The target is a cupin type-2 domain-containing protein from Jeotgalibaca.

Target sequence: MSEFVHQEDHFNPISDYSERAIAVYNDDLMAVKVRFNQLTDDRNMHQHMHQQLTYVVRGSFRFYKDDEEIVVKAGDSLLFEPHVRHGCIPLEVNSELFDIFTPMRDEFLDVTKSN

Starting nanobody, numbered sequentially along the chain: EVQLVESGGGLVQPGGSLRLSCAASGRTSSIFLMAWFRQAPGQEREFVAGILVKRGSILYADSVRGRFTNSRDNSKNTLYLQMNSLRAEDTAVYYCAALPRGVVKLVGDPSIYAYWGQGTLVTVSS

Here is the predicted structure of the unmutated complex.
């Protein structure tokens, strides 16, 4: 069971309305959880070289992909190809995403317990 | 099986410098993550710095950022910790740790590391 990780999530604020926890990663991919504890109009549009699979764990969101938008809810999945501009806003408080990136996203690496 | 051997600890005055080394041997090609931890008397082991071996990404605890430099010589399988501007609170036994291939959640959690060195004592005192 060397690939099984038994640790509590450690959420860190990434904005006034959201927080992120690393779920698990290795050299090839990284999974993170993102919780939205407040509603916002900030789409936070961005792009990155990583391919991103997003699963809606809870609540609902409006997602934007370039000039397109779609409403998604718990149980739905989205895929973003590398460099595609995307963003989202939560439609319910406490909406949550599970994002998987490949390759692994170095900039999300976090240090816990020692800080 | 991986063996880790630390060296370079000692007694140094506040404001001084030390360089720690951790030589890795055995099945070192399987190492995903190497890290330095430290433990002061009566305290839990505390993450100091880490490096993702393949990607070269380096992480620091906030308490040492800007004062310590973590680096690795891949050809020698040796991890280095250059400690500058040392303070009394840096006094601890410093341990080298390694995680082979697998998955990581929190690099600062000592329980994820499979291999540990014996430790080297750093004392910062006048």
């Amino acid at each position: 069971m060397s690939e099984f990780v038994h640790q509590e999530d450690h959420f860190n604020p990434i904005s006034d309305y959201s927080e992120r926890a690393i779920a698990v990663y290795n050299d090839d991919l990284m999974a993170v959880k993102v919780r939205f504890n407040q509603l916002t109009d900030d789409r936070n549009m961005h792009q990155h070289m990583h391919q991103q699979l997003t699963y809606v764990v809870r609540g609902s969101f409006r997602f934007y992909k370039d000039d397109e938008e779609i409403v998604v809810k718990a149980g739905d999945s989205l895929l973003f190809e590398p460099h595609v501009r995307h963003g989202c806003i939560p439609l319910e408080v406490n909406s949550e995403l599970f994002d998987i990136f490949t390759p692994m996203r170095d900039e999300f690496l976090d240090v816990t317990k020692s800080n | 099986e991986v063996q880790l051997v630390e060296s370079g600890g000692g007694l140094v005055q506040p404001g001084g410098s030390l360089r720690l080394s951790c030589a890795a041997s055995g099945r070192t090609s399987s190492i995903f993550l190497m890290a330095w931890f430290r433990q002061a008397p009566g305290q839990e082991r505390e993450f100091v710095a880490g490096i993702l071996v393949k990607r070269g990404s380096i992480l620091y605890a906030d308490s040492v950022r800007g004062r310590f430099t973590n680096s690795r010589d891949n050809s020698k399988n040796t991890l280095y910790l250059q400690m500058n501007s040392l303070r009394a609170e840096d006094t601890a036994v410093y341990y080298c740790a390694a995680l082979p291939r697998g998955v990581v959640k929190l690099v600062g959690d000592p329980s994820i590391y499979a291999y540990w060195g014996q430790g080297t004592l750093v004392t910062v005192s006048s």

All structures and binding effects described here are computed predictions, not laboratory measurements.

The first variant, G108D, replaces a glycine in the binder's CDR3 that has no stable contact with the target. According to the prediction, it binds better than the starting nanobody, and it becomes the working design. Asp108 lies against target Lys113 and hydrogen-bonds to Ser114 and the Asn115 backbone. The pose also shifts, letting binder Asp62 form a salt bridge with Lys113, so the gain may partly reflect this rearrangement.

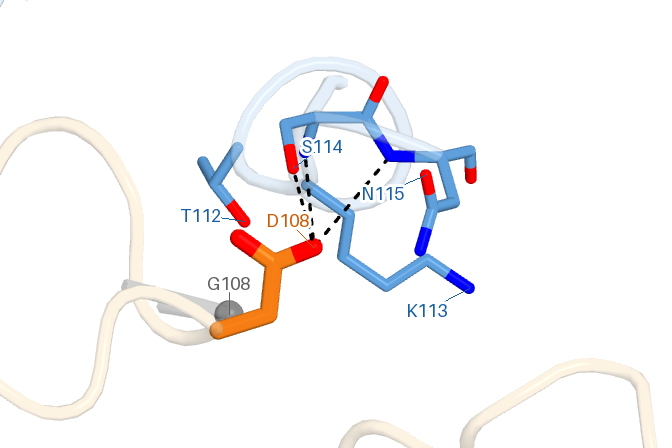
G108D beside target Lys113, Ser114 and Asn115, with the old side chain in gray, the new one in orange and target residues in blue. Throughout, dashed lines are the polar contacts of just the one model drawn; the text counts only contacts that most of the models share.

D108L exchanges that aspartate, hydrogen-bonded to the target's C-terminal tail, for leucine. In the computational screen, binding weakens sharply, and Asp108 stays. The model cannot place this variant reliably; a bulky hydrocarbon probably suits these polar surroundings poorly.

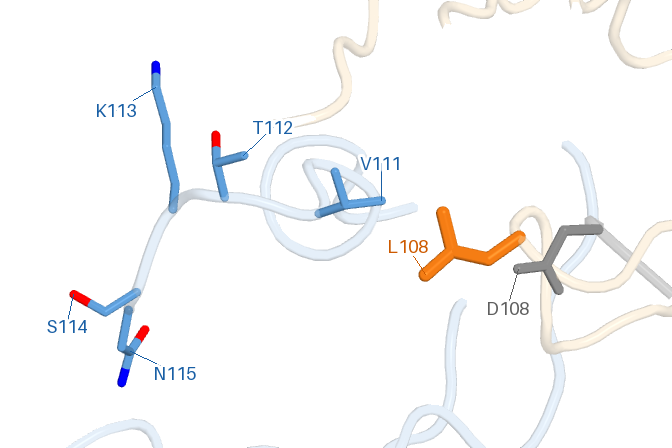
D108L with target residues Val111 to Asn115.

K105S shortens a CDR3 lysine that forms a salt bridge with target Asp9 and hydrogen-bonds to the backbone of Ile22 and Ala23. With this mutation, the binder is expected to bind far less strongly, so the lysine is kept. No dependable pose emerges, but serine presumably lacks the reach and charge to link these partners.

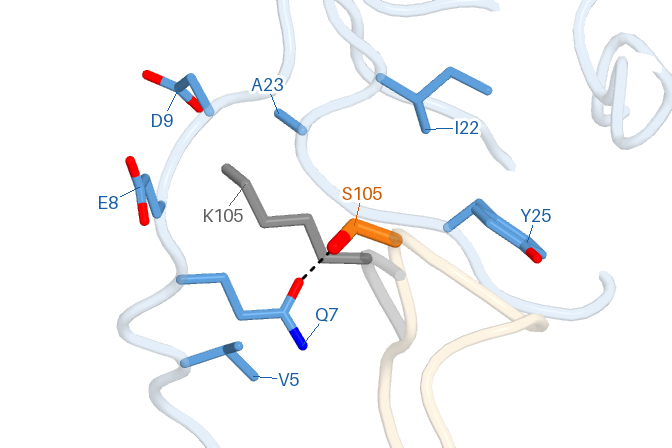
K105S near target Gln7, Asp9, Ile22 and Ala23.

V104Q alters a CDR3 valine that rests on target Tyr25 and pairs with it backbone to backbone. The prediction has this variant binding far worse than the working design, and it is discarded. Its pose is uncertain, though a long polar side chain may fit badly against the tyrosine.

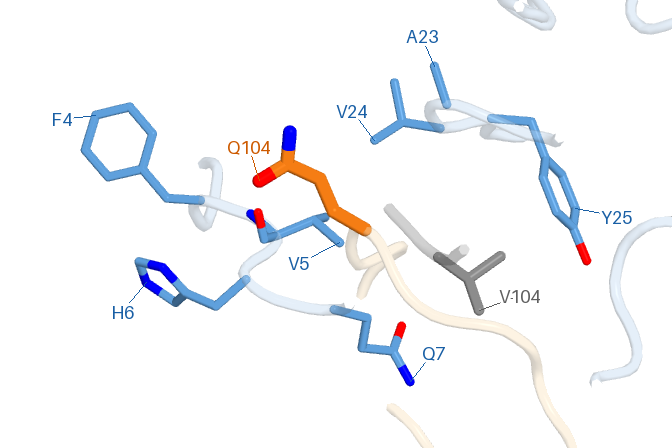
V104Q laid onto the earlier design's pose, near target Val24 and Tyr25.

D108N removes the charge from the binder aspartate that contacts target Lys113, Ser114 and Asn115. The screen predicts essentially unchanged binding, and Asp108 is retained. Asparagine makes no lasting contact, and binder Tyr60 and Asp62 release Lys113, while binder Ser57 gains contacts with Val111 and Lys113. These may compensate, suggesting that the charge is dispensable.

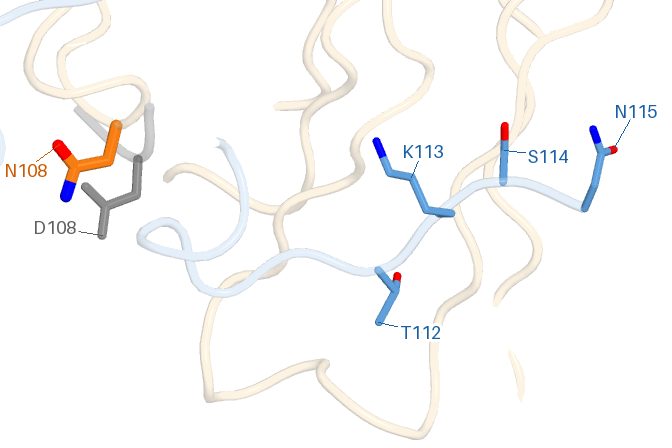
D108N with target residues Thr112 to Asn115.

V103W enlarges a CDR3 valine that touches target Val5 and Val24. So edited, the binder is predicted to bind far more strongly, and this becomes the working design. Trp103 keeps the Val24 contact and meets Phe4 in place of Val5. Its broad ring probably buries more of this hydrophobic patch, outweighing lost contacts such as those between binder Val107 and target Thr112.

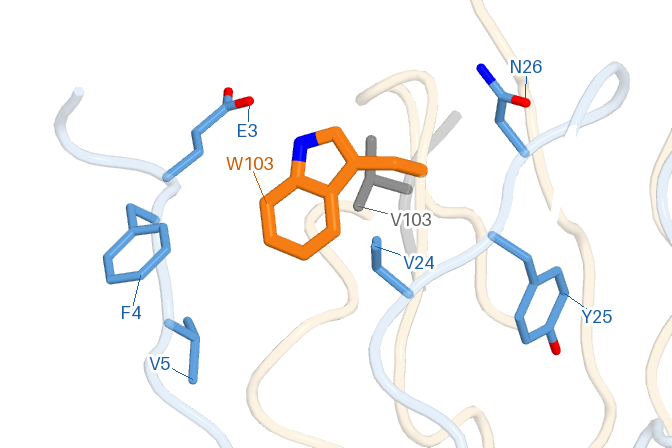
V103W near target Phe4, Val5 and Val24.

V107T adds polarity to a CDR3 residue that only grazes target Tyr25 and Val111. According to the prediction, the variant binds far worse, so valine remains. Threonine still brushes Tyr25, and binder Lys105 loses its hydrogen bond to target Ile22. These small changes hardly explain the drop, although the valine may help shape the loop.

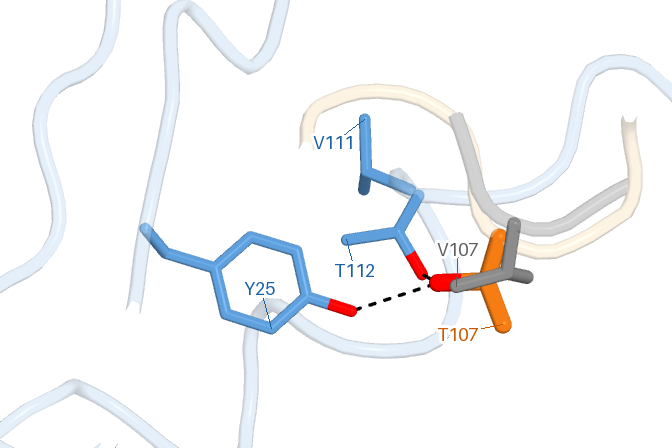
V107T near target Tyr25, Val111 and Thr112.

D108T changes the binder aspartate, which now lies against target Lys113 and hydrogen-bonds to its backbone. In the screen, the mutation is predicted to weaken binding and is not adopted. Threonine contacts target Val111 instead, while binder Arg55 loses a hydrogen bond to Met104 and binder Leu106 stops packing against Gln7. Its branched side chain may unsettle the loop.

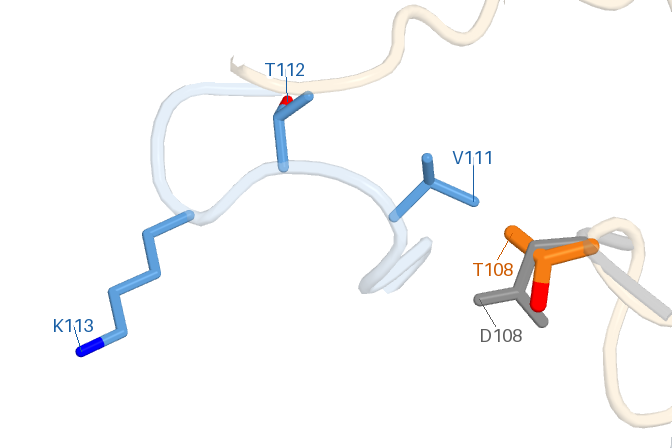
D108T with target Val111, Thr112 and Lys113.

K105Y puts an aromatic ring in place of the binder lysine that links target Asp9 to the Ile22 and Ala23 backbone. The binder is then expected to bind much less strongly, and Lys105 stays. No reliable pose is found; tyrosine is probably too bulky, and it cannot form the salt bridge.

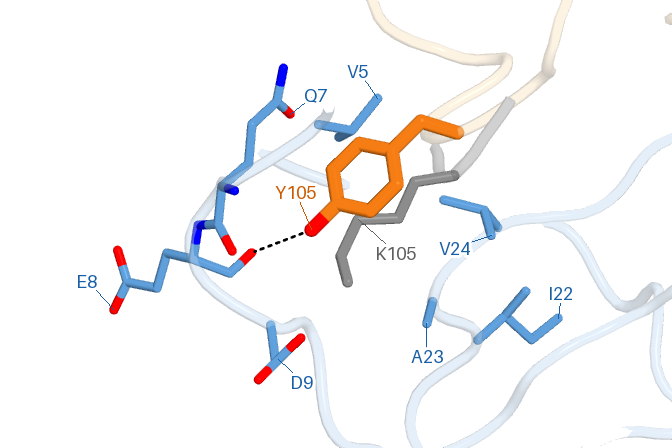
K105Y near target Gln7, Asp9, Ile22 and Ala23.

D108G restores the original glycine, removing the binder side chain that touches target Lys113. The prediction puts this variant about level with the working design, which keeps Asp108. Glycine has no persistent contact, and binder Arg55 loses its hydrogen bond to target Met104. With Trp103 present, the aspartate's earlier advantage is no longer evident, perhaps because the tail is only a secondary attachment.

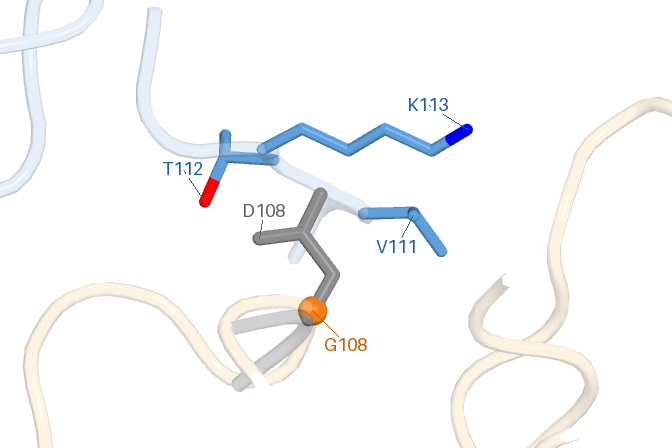
D108G with target Val111, Thr112 and Lys113.

V104E introduces a negative charge at the binder valine paired with target Tyr25. The screen predicts a large loss of binding, and the mutation is dropped. As with glutamine, the model settles on no trustworthy pose, consistent with a site that prefers a compact nonpolar group.

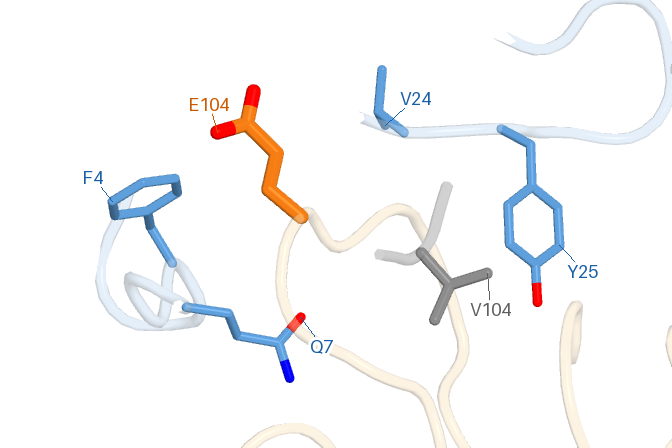
V104E laid onto the earlier design's pose, near target Val24 and Tyr25.

K105P substitutes proline for the binder lysine that contacts target Gln7, Asp9, Ile22 and Ala23. With this change, binding is expected to be far weaker, so the working design stands. The pose is again unresolved. Proline removes the charged amine and may also distort the backbone beside binder Val104.

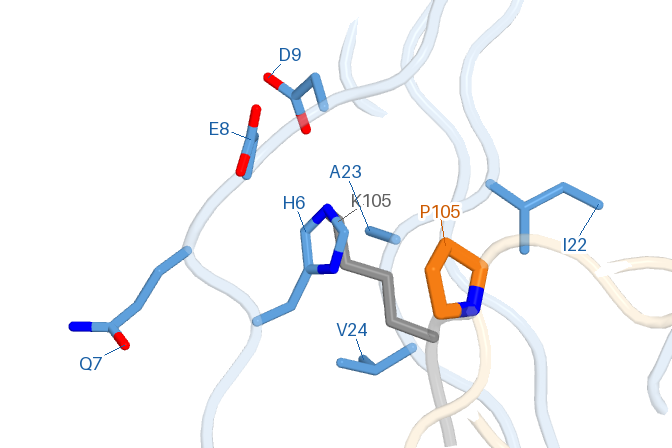
K105P near target Gln7, Asp9, Ile22 and Ala23.

K105S is now tested alongside Trp103, again replacing the binder lysine paired with target Asp9. According to the prediction, the variant binds far worse, and it is set aside. This time a pose is obtained, in which serine contacts target Gln7 and hydrogen-bonds to the Ile22 and Ala23 backbone but forms no salt bridge. Those hydrogen bonds appear insufficient, pointing to the lysine's charge and length as the features that all its replacements lack.

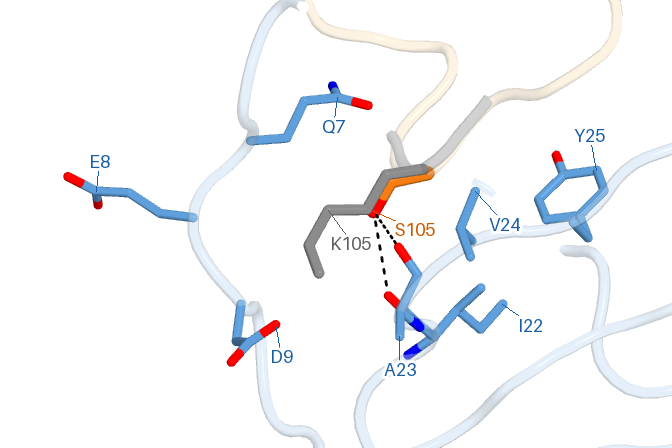
K105S near target Gln7, Asp9, Ile22 and Ala23.

S111P replaces a CDR3 serine that makes only glancing contact with target Val5. In the screen, it is predicted to strengthen binding and joins the working design. Pro111 packs against Val5, and binder Asp108 gains a contact with Thr112, although binder Arg55 loses its hydrogen bond to Met104. The proline ring probably supplies a better nonpolar surface and may stiffen the loop.

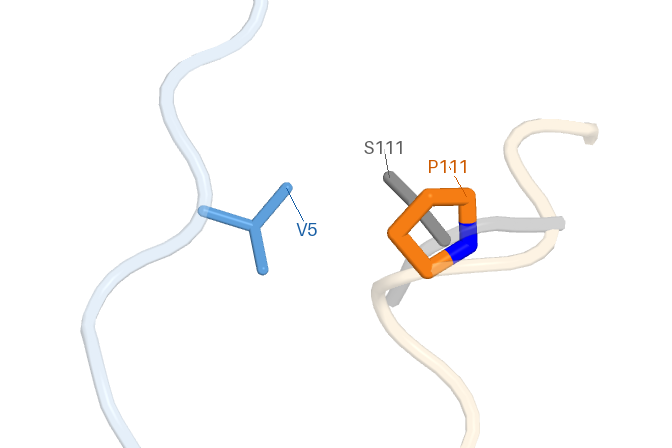
S111P beside target Val5.

V104T swaps a methyl group for a hydroxyl on the binder valine that lies against target Tyr25. Edited this way, the binder is expected to bind far less strongly, and Val104 is kept. Threonine preserves both the backbone pairing and the packing, yet binder Leu59 and Val107 lose target Val111, and Asp108 loses Thr112. Because the shape hardly changes, polarity is the likely liability, as with glutamine and glutamate.

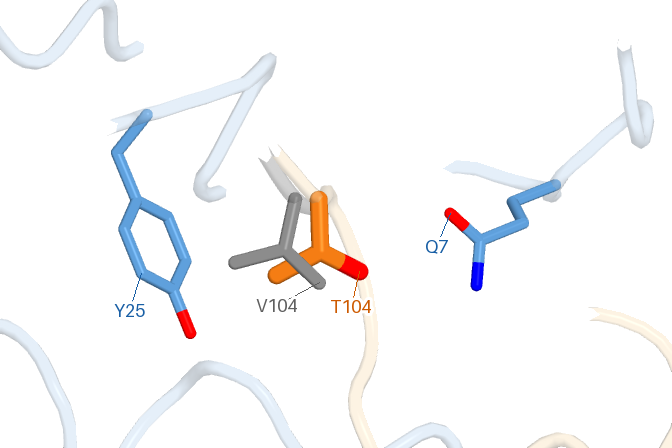
V104T near target Gln7 and Tyr25.

L106Q changes a CDR3 leucine that packs against target Lys113 and hydrogen-bonds to Gln7 through its backbone. The prediction has the variant binding far worse, so leucine is retained. Glutamine keeps the Gln7 bond and adds one to the Glu8 backbone, but it leaves Lys113. The pose shifts, separating binder Phe47 from target Val111 and breaking the bond from binder Lys105 to Ile22. The new hydrogen bond seemingly cannot replace the leucine's nonpolar packing.

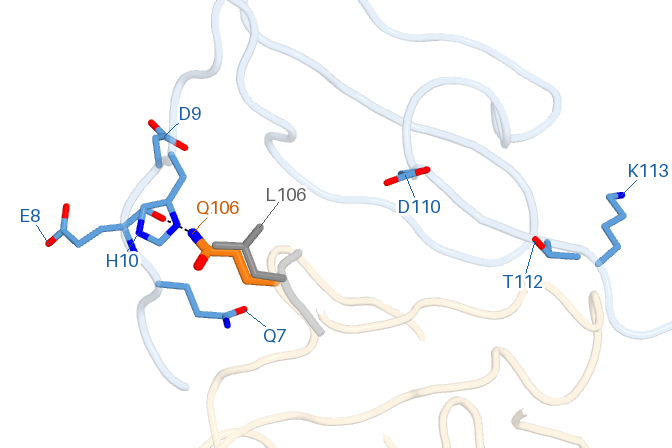
L106Q near target Gln7, Glu8 and Lys113.

S57R lengthens a CDR2 serine that hydrogen-bonds to target Asp106. The screen predicts weaker binding, and the serine stays. Arginine instead lies along target Leu109 and forms a salt bridge with Asp110, while binder Phe47 and Leu59 lose Val111, and Lys105 loses its bond to Ile22. Accommodating the long side chain probably costs more than the salt bridge returns.

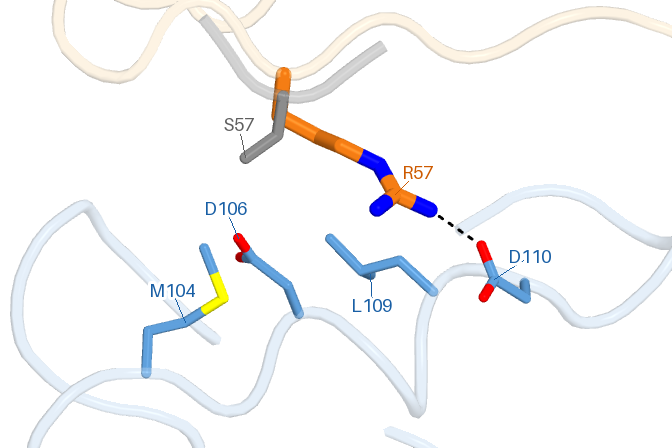
S57R near target Asp106, Leu109 and Asp110.

The best design overall carries V103W+G108D+S111P. It has a confidently modelled interface and is predicted to bind far better than the starting nanobody.

Final sequence: EVQLVESGGGLVQPGGSLRLSCAASGRTSSIFLMAWFRQAPGQEREFVAGILVKRGSILYADSVRGRFTNSRDNSKNTLYLQMNSLRAEDTAVYYCAALPRGWVKLVDDPPIYAYWGQGTLVTVSS

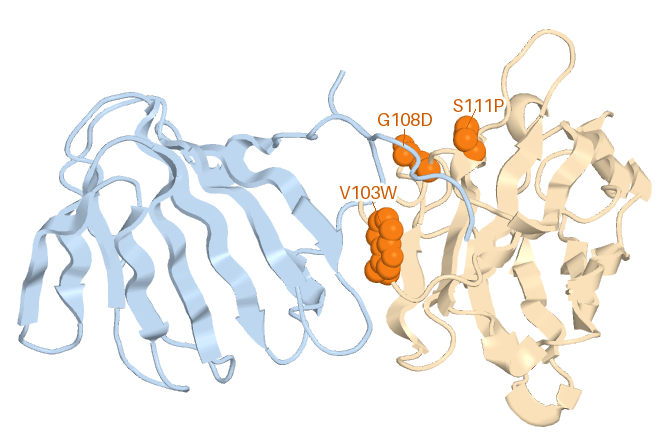
The final complex, with the target in pale blue, the binder in pale orange and side chains that differ from the start as orange spheres.

Against this target, the predictions favor an interface carried mainly by binder positions 103 to 107. They favor a large aromatic residue at 103 for target Phe4 and Val24, a compact nonpolar valine at 104 against Tyr25, and a long, positively charged lysine at 105 for Asp9 and the Ile22 backbone. Positions 106 and 107 do best with hydrophobic leucine and valine, beside target Lys113 and Val111 respectively.

Around this core, the predictions prefer proline at binder position 111 against target Val5, and a small serine at 57 for target Asp106. Position 108 accepts aspartate, asparagine or glycine in the backgrounds tested, but disfavors leucine and threonine. The changes to avoid are added polarity at 104, 106 or 107, loss of Lys105, and new polar contacts that come at the expense of existing packing.